Student: One arginine stands out on the modelled binding site of protein A3F80_04580, a nucleoid-associated protein from a Melainabacteria bacterium, because acidic residues crowd around it. What are we working with?
Target sequence: MDIQKMLKEAQELQKSLMQAQTELGKVDVKGVSGNGLVEVLMTAHGEVKDLKIKKEAVDPNDVETLEDLILSAFRDASGKALAVSQEKLGKLTGGRGLPPL
Starting antibody, heavy chain (HC) and light chain (LC): VH: DVQLQESGPSLVKPSQTLSLTCSVTGDSVKRRIWSWIRKFPGNRLEYMGYVVGAGVTAYNPSLKSRISITRDTSKNQYYLDLNSVTTEDTATYYCANRRKGYWGQGTLVTVSA VL: DIVLTQSPATLSVTPGNSVSLSCRASQSVLNAVHWYQQKSHESPRLLIKYASKLESGIPSRFSGSGSGTDFTLSINSVETEDFGMYFCQQDLQEPLTFGGGTKLEIK

Modelled complex:
Amino acid sequence: MDIQKMLKEAQELQKSLMQAQTELGKVDVKGVSGNGLVEVLMTAHGEVKDLKIKKEAVDPNDVETLEDLILSAFRDASGKALAVSQEKLGKLTGGRGLPPL
Amino acid sequence: DVQLQESGPSLVKPSQTLSLTCSVTGDSVKRRIWSWIRKFPGNRLEYMGYVVGAGVTAYNPSLKSRISITRDTSKNQYYLDLNSVTTEDTATYYCANRRKGYWGQGTLVTVSA
Amino acid sequence: DIVLTQSPATLSVTPGNSVSLSCRASQSVLNAVHWYQQKSHESPRLLIKYASKLESGIPSRFSGSGSGTDFTLSINSVETEDFGMYFCQQDLQEPLTFGGGTKLEIK
């Protein structure tokens, strides 16, 4: 087994993974709940960029629904971000696993 | 305690509109997220959609052109209308509170000529 | 739509034994899976929220585990009242979807 070849391949993989992480920070996903009452903008790397709540979702006598809608939009965004991240990073690693965030 | 009760016809002809009522006690339809769910023969469940207390609805895209969910806050009821039904819409229909996971007893609706 | 696949479709068990029911999602749903029990002629009953949170009034012999795509409902020492249908539901993305169910029946 050629050790120099193995080391060079590992270094090239590390560079590709670092570039992919940077590119994921440039990809936006949008989480939505309540037919657009709440929207969350997030990067595929998991950085929360924006939250928009329509006035119709805000009722001081029904805070629980607002909580549910906000959580649902965040979950939707997080699921989409994960799907994009796994697709892009999975191609680079050939299915070997990802570095922790 | 929150209770939900479905009511409506048990038989609907093809091409007609299926209309159901959910009567709610122990909580207000002005608040919460209120859903319609159906179970087909063979035990397959489909989440049809919901209305939030503000009156905004969200529907399963598979039903978007046919479904309407509305409410009457004075009667503390919410409703399902499903247009242009076929025999494939035969199912047990449930109303449910999304957050607490309380369901009504269900009502079987058969679509048959 | 996120597809949930439950296995086995039917599970036969002698009361007193323990069982595990599987729910597999077509993509990650994080921990956003709920479990329901439905006995004949009854409405569904929520057992577990968010993969592992046991609902109030549900016997402690029920437990849930998993995250991502693979989820398990476990019943320790099955009792005769536990026979019926079990459904998983994902609550990550609209439209919300259900698994096809597992029938738990007496062996």

Tutor: That arginine is the target's R75, and numbering simply runs along each chain. Every structure and every verdict on binding here is computed, not measured at the bench. In the starting model, LC Y50 hydrogen-bonds to R75 and LC L92 packs against it. HC R99 forms salt bridges with the target's E67 and D68, HC R32 forms one with E64, and the HC Y50 side chain hydrogen-bonds to the backbone of G34. This start is the first incumbent, and each design is compared with the incumbent of its moment.

Student: What happens with HC R31→Y + LC Y50→F + LC L92→Y + LC Q93→K?

Tutor: Predicted affinity decreases sharply, so the incumbent stays. HC Y31 still packs on the target's D62 and adds D59 and N61, and LC Y92 keeps R75. But LC F50 only grazes R75, probably because phenylalanine has no hydroxyl to hydrogen-bond with. LC K93 loses the light touch Q93 had on D76, G79 and K80. With four mutations together, the blame can't be divided.

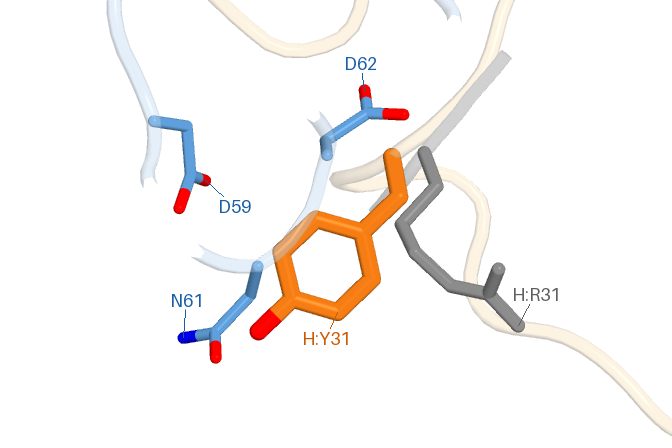
HC R31→Y beside the target's D59, N61 and D62, with the old side chain in gray, the new one in orange and the target in blue. In every panel, a dashed line is a polar contact in that particular model; a bond that most other predictions lack is treated as absent in the text.

Student: Next, HC R32→H + HC Y50→K + HC A54→L + HC R99→E?

Tutor: The modelled interface deteriorates badly, and the incumbent is kept. The model finds no reliable placement for this design, so only the old contacts can be discussed. HC R99 sat among the target's E64, E67 and D68, and a glutamate there would likely be repelled by those like charges. HC R32's salt bridge to E64, HC Y50's hold on G34 and HC A54's packing on E56 are also put at risk, and their shares can't be separated.

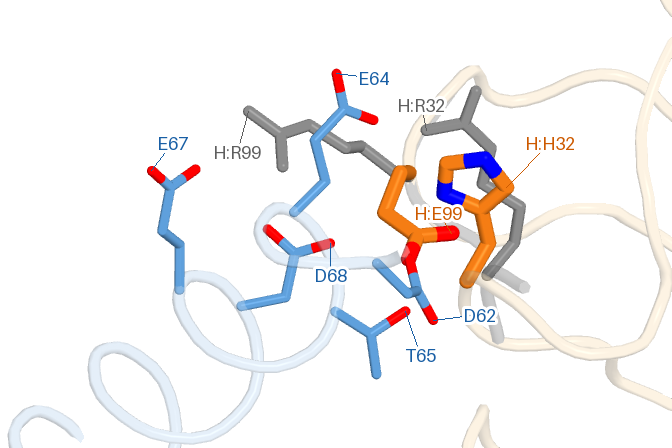
HC R32→H and R99→E, laid onto the earlier pose, near the target's D62, E64, T65, E67 and D68.

Student: And LC S28→K by itself?

Tutor: Predicted binding is essentially unchanged, so the mutation isn't carried forward. S28 just reaches the target's L82, while K28 packs on both L82 and Q86. The contacts don't show why that extra packing earns nothing.

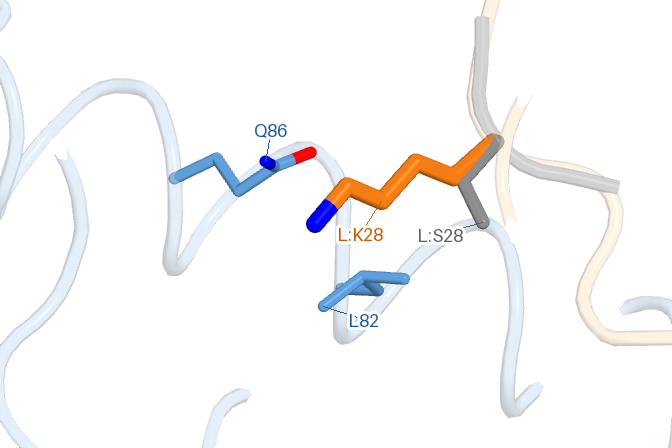
LC S28→K near the target's L82 and Q86.

Student: What about HC Y50→W + HC A58→F + HC R99→S + LC L30→E?

Tutor: Predicted binding is far weaker, and the incumbent holds. Again the model settles on no dependable pose. Serine is small and uncharged, so it can't replace R99's salt bridges to the target's E67 and D68, which may be part of the loss. HC Y50 also gives up its place at G34, while HC A58 and LC L30 had made only light contacts. The design doesn't say which change matters most.

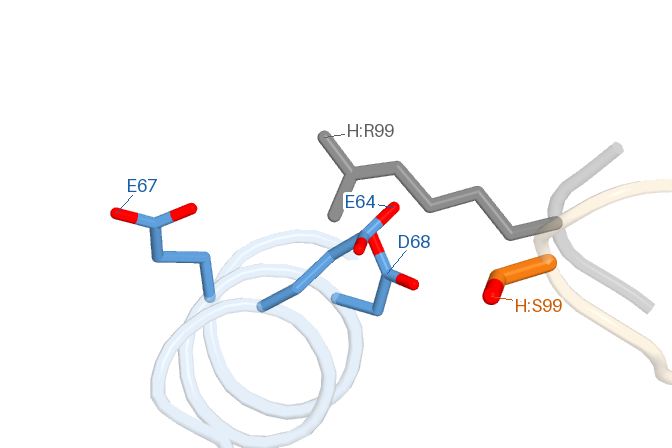
HC R99→S near the target's E64, E67 and D68.

Student: Then HC R98→H alone?

Tutor: The modelled interface neither improves nor deteriorates noticeably, so R98 stays. It only grazed the target's S72, and H98 makes no lasting contact. Nearby, HC V56 gains E56 and HC A58 gains G34 and N35, while HC Y50 stops packing on G34, HC A54 leaves E56 and HC T57 loses its backbone hydrogen bond to N35. These gains and losses may roughly cancel.

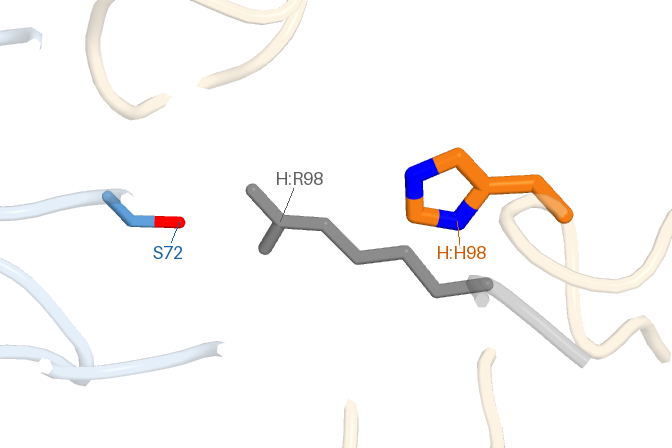
HC R98→H near the target's S72.

Student: Now LC Q93→W, also alone?

Tutor: Predicted affinity decreases sharply, and this time one mutation is responsible. Q93 lightly touches the target's D76, G79 and K80. With tryptophan there, the model no longer finds a trustworthy pose. The likely reason is size: the side chain is much bulkier than glutamine. Q93 remains in the incumbent.

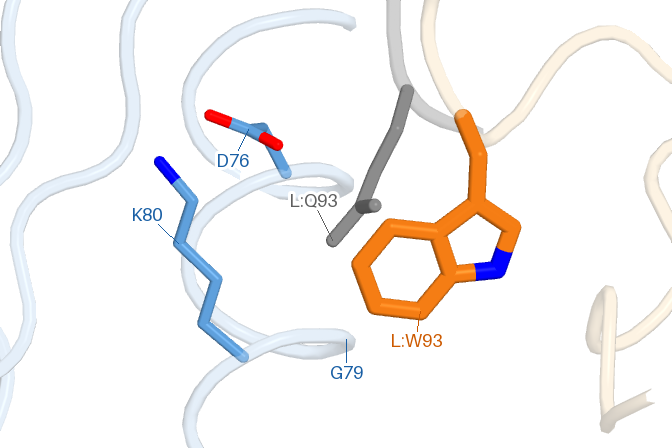
LC Q93→W near the target's D76, G79 and K80.

Student: How does HC V52→L + HC A54→H + HC V56→K + LC L92→D do?

Tutor: Much worse: predicted binding is far weaker, and nothing is carried forward. No new contacts can be read, because the pose is unreliable. Before the change, HC V52 packed on the target's T65, HC A54 on E56, HC V56 on L37 and LC L92 on R75. A charged lysine is probably a poor partner for greasy L37, but the other three mutations could matter as much.

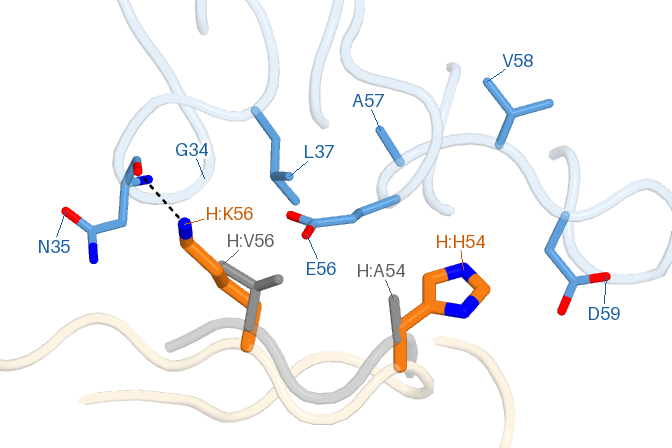
HC A54→H and V56→K near the target's G34, N35, L37, E56, A57, V58 and D59.

Student: And the gentler LC L92→I?

Tutor: Predicted affinity holds level, and L92 stays. I92 still packs on the target's R75, as one might expect from a greasy side chain of the same size. Elsewhere, HC R99 loses its salt bridge to E67 and HC T57 its backbone bond to N35, while HC A58 gains G34 and N35. HC V56 takes over from HC A54 at E56.

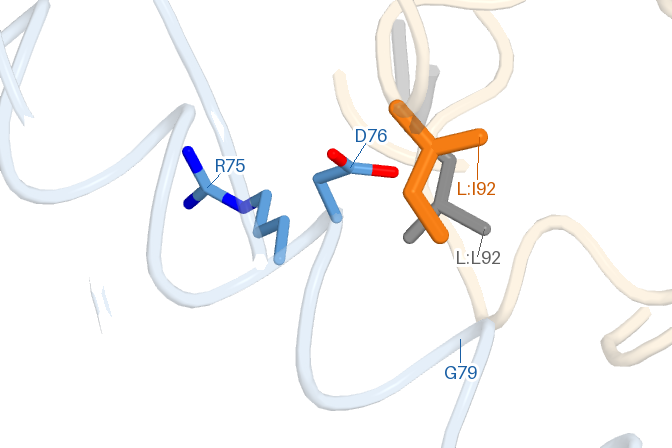
LC L92→I near the target's R75, D76 and G79.

Student: What does LC A32→Y do?

Tutor: It becomes the new incumbent, because predicted affinity increases clearly. A32 had no steady contact, whereas Y32 packs on the target's R75. An aromatic ring can stack well against arginine, which plausibly explains the gain. The heavy chain shifts too: HC Y50 packs on L69 instead of G34, HC V56 gains E56, HC A58 gains G34, HC A54 leaves E56 and HC T57 loses its backbone bond to N35. Y32 is carried forward.

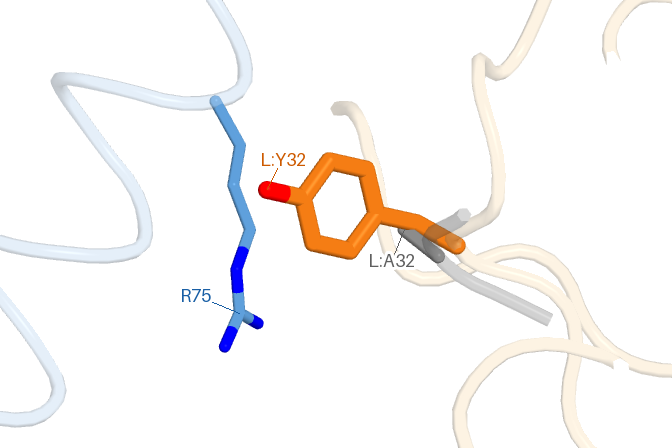
LC A32→Y near the target's R75.

Student: On that background, HC K100→R?

Tutor: Predicted binding stays about the same, so K100 remains. Lysine made no steady contact, and R100 only skims the target's E64, which HC R32 now also packs against. The swap keeps the positive charge, so a small effect is unsurprising.

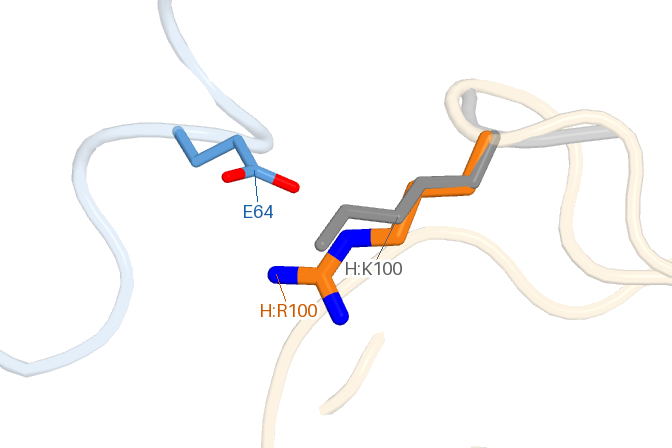
HC K100→R near the target's E64.

Student: HC R32→W + LC S28→D + LC L30→I + LC Y32→G?

Tutor: No real change in predicted affinity, and the incumbent stands, with Y32 in place. HC W32 keeps the backbone hydrogen bonds to the target's D62 and T65 but swaps the salt bridge with E64 for packing. HC R31 now forms salt bridges with D62 and E64, which may make up for the lost charge. LC G32 hardly meets R75, LC I30 stays on S78, and LC D28 packs on L82 and bonds to Q86. HC Y50 leaves L69, HC Y59 loses its backbone bond to N35, and HC R98 loses S72. Any cost of removing Y32 could be hidden among these shifts.

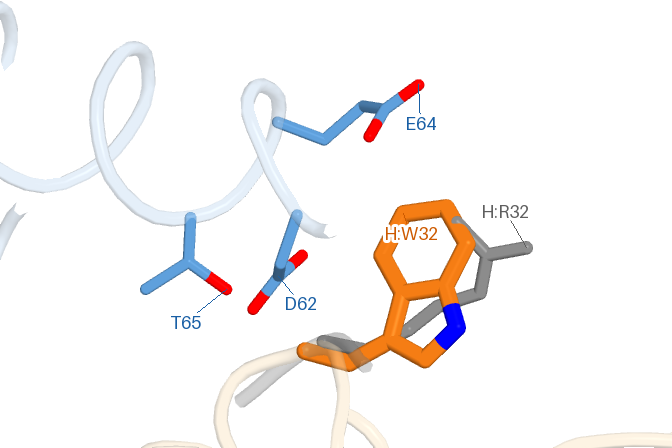
HC R32→W near the target's D62, E64 and T65.

Student: Then HC R32→L + HC Y59→F + LC D91→N + LC L92→F?

Tutor: The modelled interface deteriorates severely, so all four are dropped. LC D91 had a salt bridge with the target's R75. Neutral N91 can't form one and offers only a backbone hydrogen bond, a likely contributor. LC F92 still packs on R75 and G79 but loses a backbone pairing with D76, and HC F59 loses its contact with N35. HC L32 keeps its backbone bonds to D62 and T65, and HC R31 gains a salt bridge to E64, yet neither rescues the design.

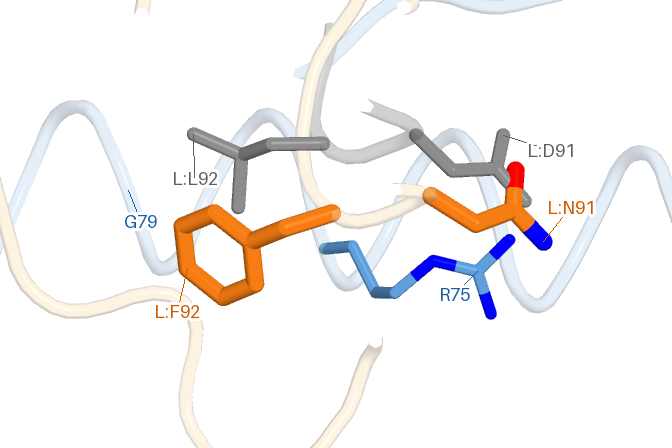
LC D91→N and L92→F near the target's R75 and G79.

Student: HC R31→N + HC Y50→T + HC R98→D + LC E94→F?

Tutor: Predicted binding is far weaker, and the incumbent is unchanged. The new pose can't be trusted. In the old one, HC Y50 and LC E94 each hydrogen-bond to the backbone of the target's G34, HC R98 bonds to S72, and HC R31 packs on D62. Phenylalanine has no polar group to replace E94's bond, but that is only one possible cause among four mutations.

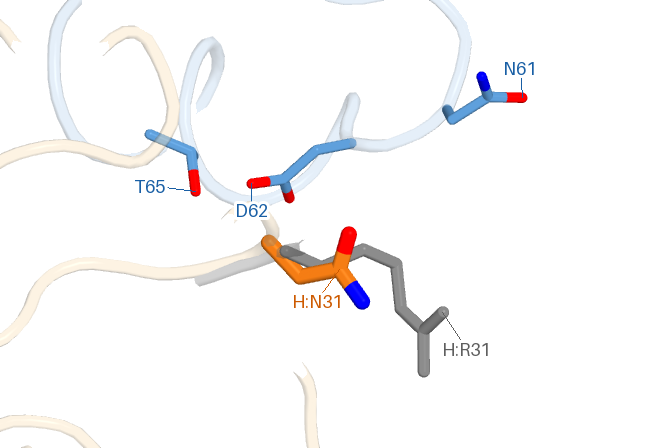
HC R31→N near the target's N61, D62 and T65.

Student: HC V56→G + HC T57→I + HC R99→M + LC L30→R?

Tutor: Predicted affinity decreases, though less drastically, and the incumbent stays. HC M99 packs on the target's E64, T65 and D68, but being uncharged it can't keep arginine's salt bridges to E64 and D68, which probably hurts. HC G56 gives up L37 for a backbone pairing with E56, HC I57 only brushes G34 and L37, and LC R30 moves from S78 to L82. LC Y50 also loses its bond to R75. Fresh packing by HC Y50, V52 and A54 doesn't offset all this.

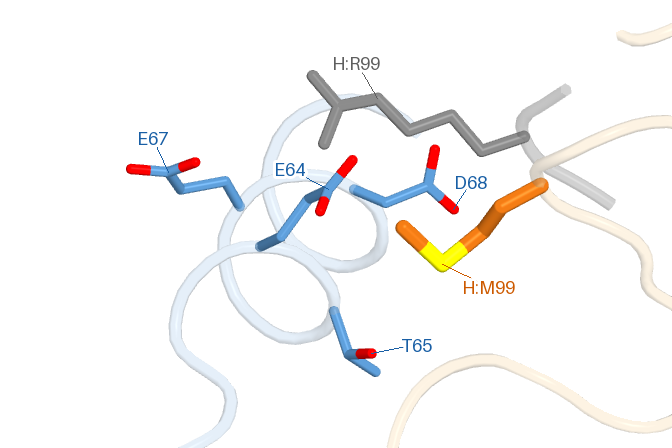
HC R99→M near the target's E64, T65, E67 and D68.

Student: LC S28→Y?

Tutor: Predicted binding is neither stronger nor weaker to any real degree, so S28 stays. Y28 packs on the target's L82 and Q86, and LC E94 gains a hydrogen bond to S72. Why these additions bring no benefit isn't clear from the contacts.

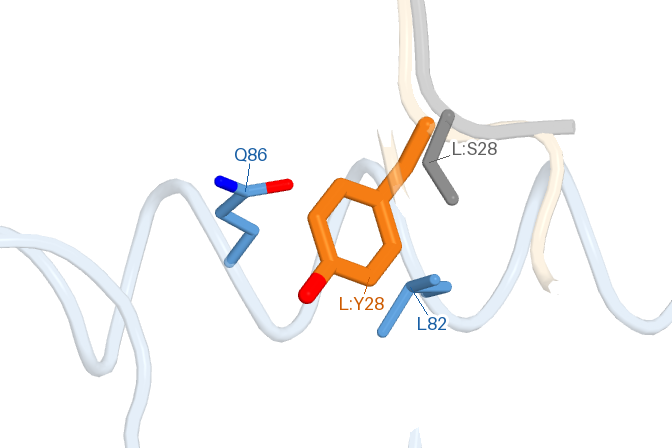
LC S28→Y near the target's L82 and Q86.

Student: HC R32→G + HC G53→V + LC V29→I + LC L30→F?

Tutor: The modelled interface improves clearly, and all four mutations join Y32 in the new incumbent. HC G32 loses the salt bridge to the target's E64 but keeps the backbone bonds to D62 and T65. HC V53 packs on A57, and LC F30 covers L82 as well as S78, so added greasy contact may be what helps. LC I29 touches nothing steadily. HC Y50 returns from L69 to G34, HC T57 regains N35, and LC Q93 packs on D76, while HC I33 and V52 both leave T65. No single mutation can claim the gain.

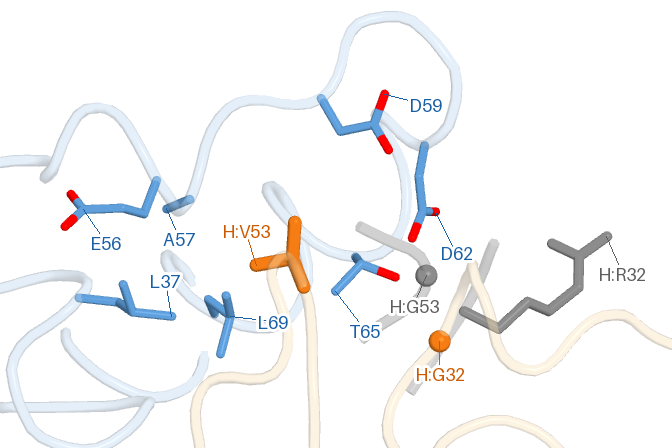
HC R32→G and G53→V near the target's L37, E56, A57, D59, D62, T65 and L69.

Student: And HC R31→Y + HC Y50→V + LC Y50→L + LC Q93→L?

Tutor: Predicted affinity decreases sharply, and the incumbent survives. HC V50 has no steady contact where tyrosine held the target's G34. LC L50 merely brushes R75, and LC L93 packs on D76 without the hydrogen bond. Valine and leucine side chains can't hydrogen-bond, so losing three such bonds at once is a plausible cause. HC Y31 still packs on N61 and D62, and HC V53 adds T65.

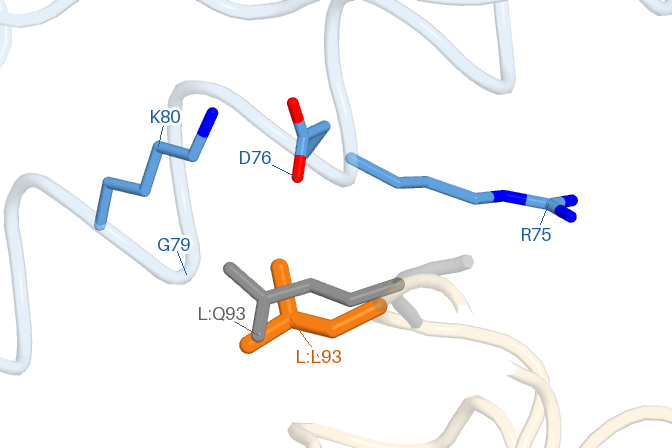
LC Q93→L near the target's R75, D76, G79 and K80.

Student: So which design ends up best?

Tutor: The one carrying HC R32→G and G53→V with LC V29→I, L30→F and A32→Y. Its predicted binding is far stronger than the start's.
Final design: VH: DVQLQESGPSLVKPSQTLSLTCSVTGDSVKRGIWSWIRKFPGNRLEYMGYVVVAGVTAYNPSLKSRISITRDTSKNQYYLDLNSVTTEDTATYYCANRRKGYWGQGTLVTVSA VL: DIVLTQSPATLSVTPGNSVSLSCRASQSIFNYVHWYQQKSHESPRLLIKYASKLESGIPSRFSGSGSGTDFTLSINSVETEDFGMYFCQQDLQEPLTFGGGTKLEIK

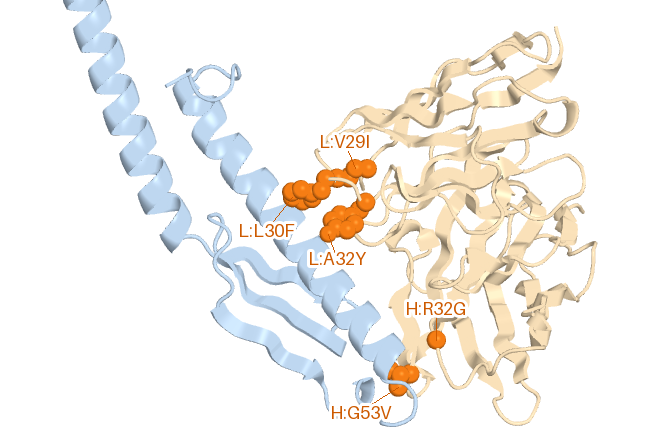
The whole final complex, with the target in pale blue, the antibody in pale orange and the side chains that differ from the start as orange spheres.

Student: What does this target want from a binder?

Tutor: The predictions favor surrounding the target's R75 with aromatic, greasy and acidic side chains. LC Y32 has the best support, since it helped on its own, although a mixed design without it broke even. LC Y50 and D91 look worth keeping for their bonds to R75, but they were only ever changed in company. At LC 92, leucine or isoleucine serves. LC Q93 should not become tryptophan, and its bond to D76 seems useful.

On the heavy chain, the predictions favor arginine at 99, facing E64 and D68. Glutamate, serine and methionine all appeared in weaker designs, though never alone. Tyrosine at HC 50 suits G34, and every design replacing it fell far, again with other changes present. HC 32 is different: its backbone does the lasting work at D62 and T65, so the arginine side chain looks dispensable. A small greasy residue at HC 53 and an aromatic one at LC 30 are promising but unproven individually.

Effort at LC 28, HC 98 or HC 100 seems poorly spent, since single mutations there changed little. Above all, avoid acids facing E64 and D68, oversized side chains at LC 93, and trading away several polar contacts at once.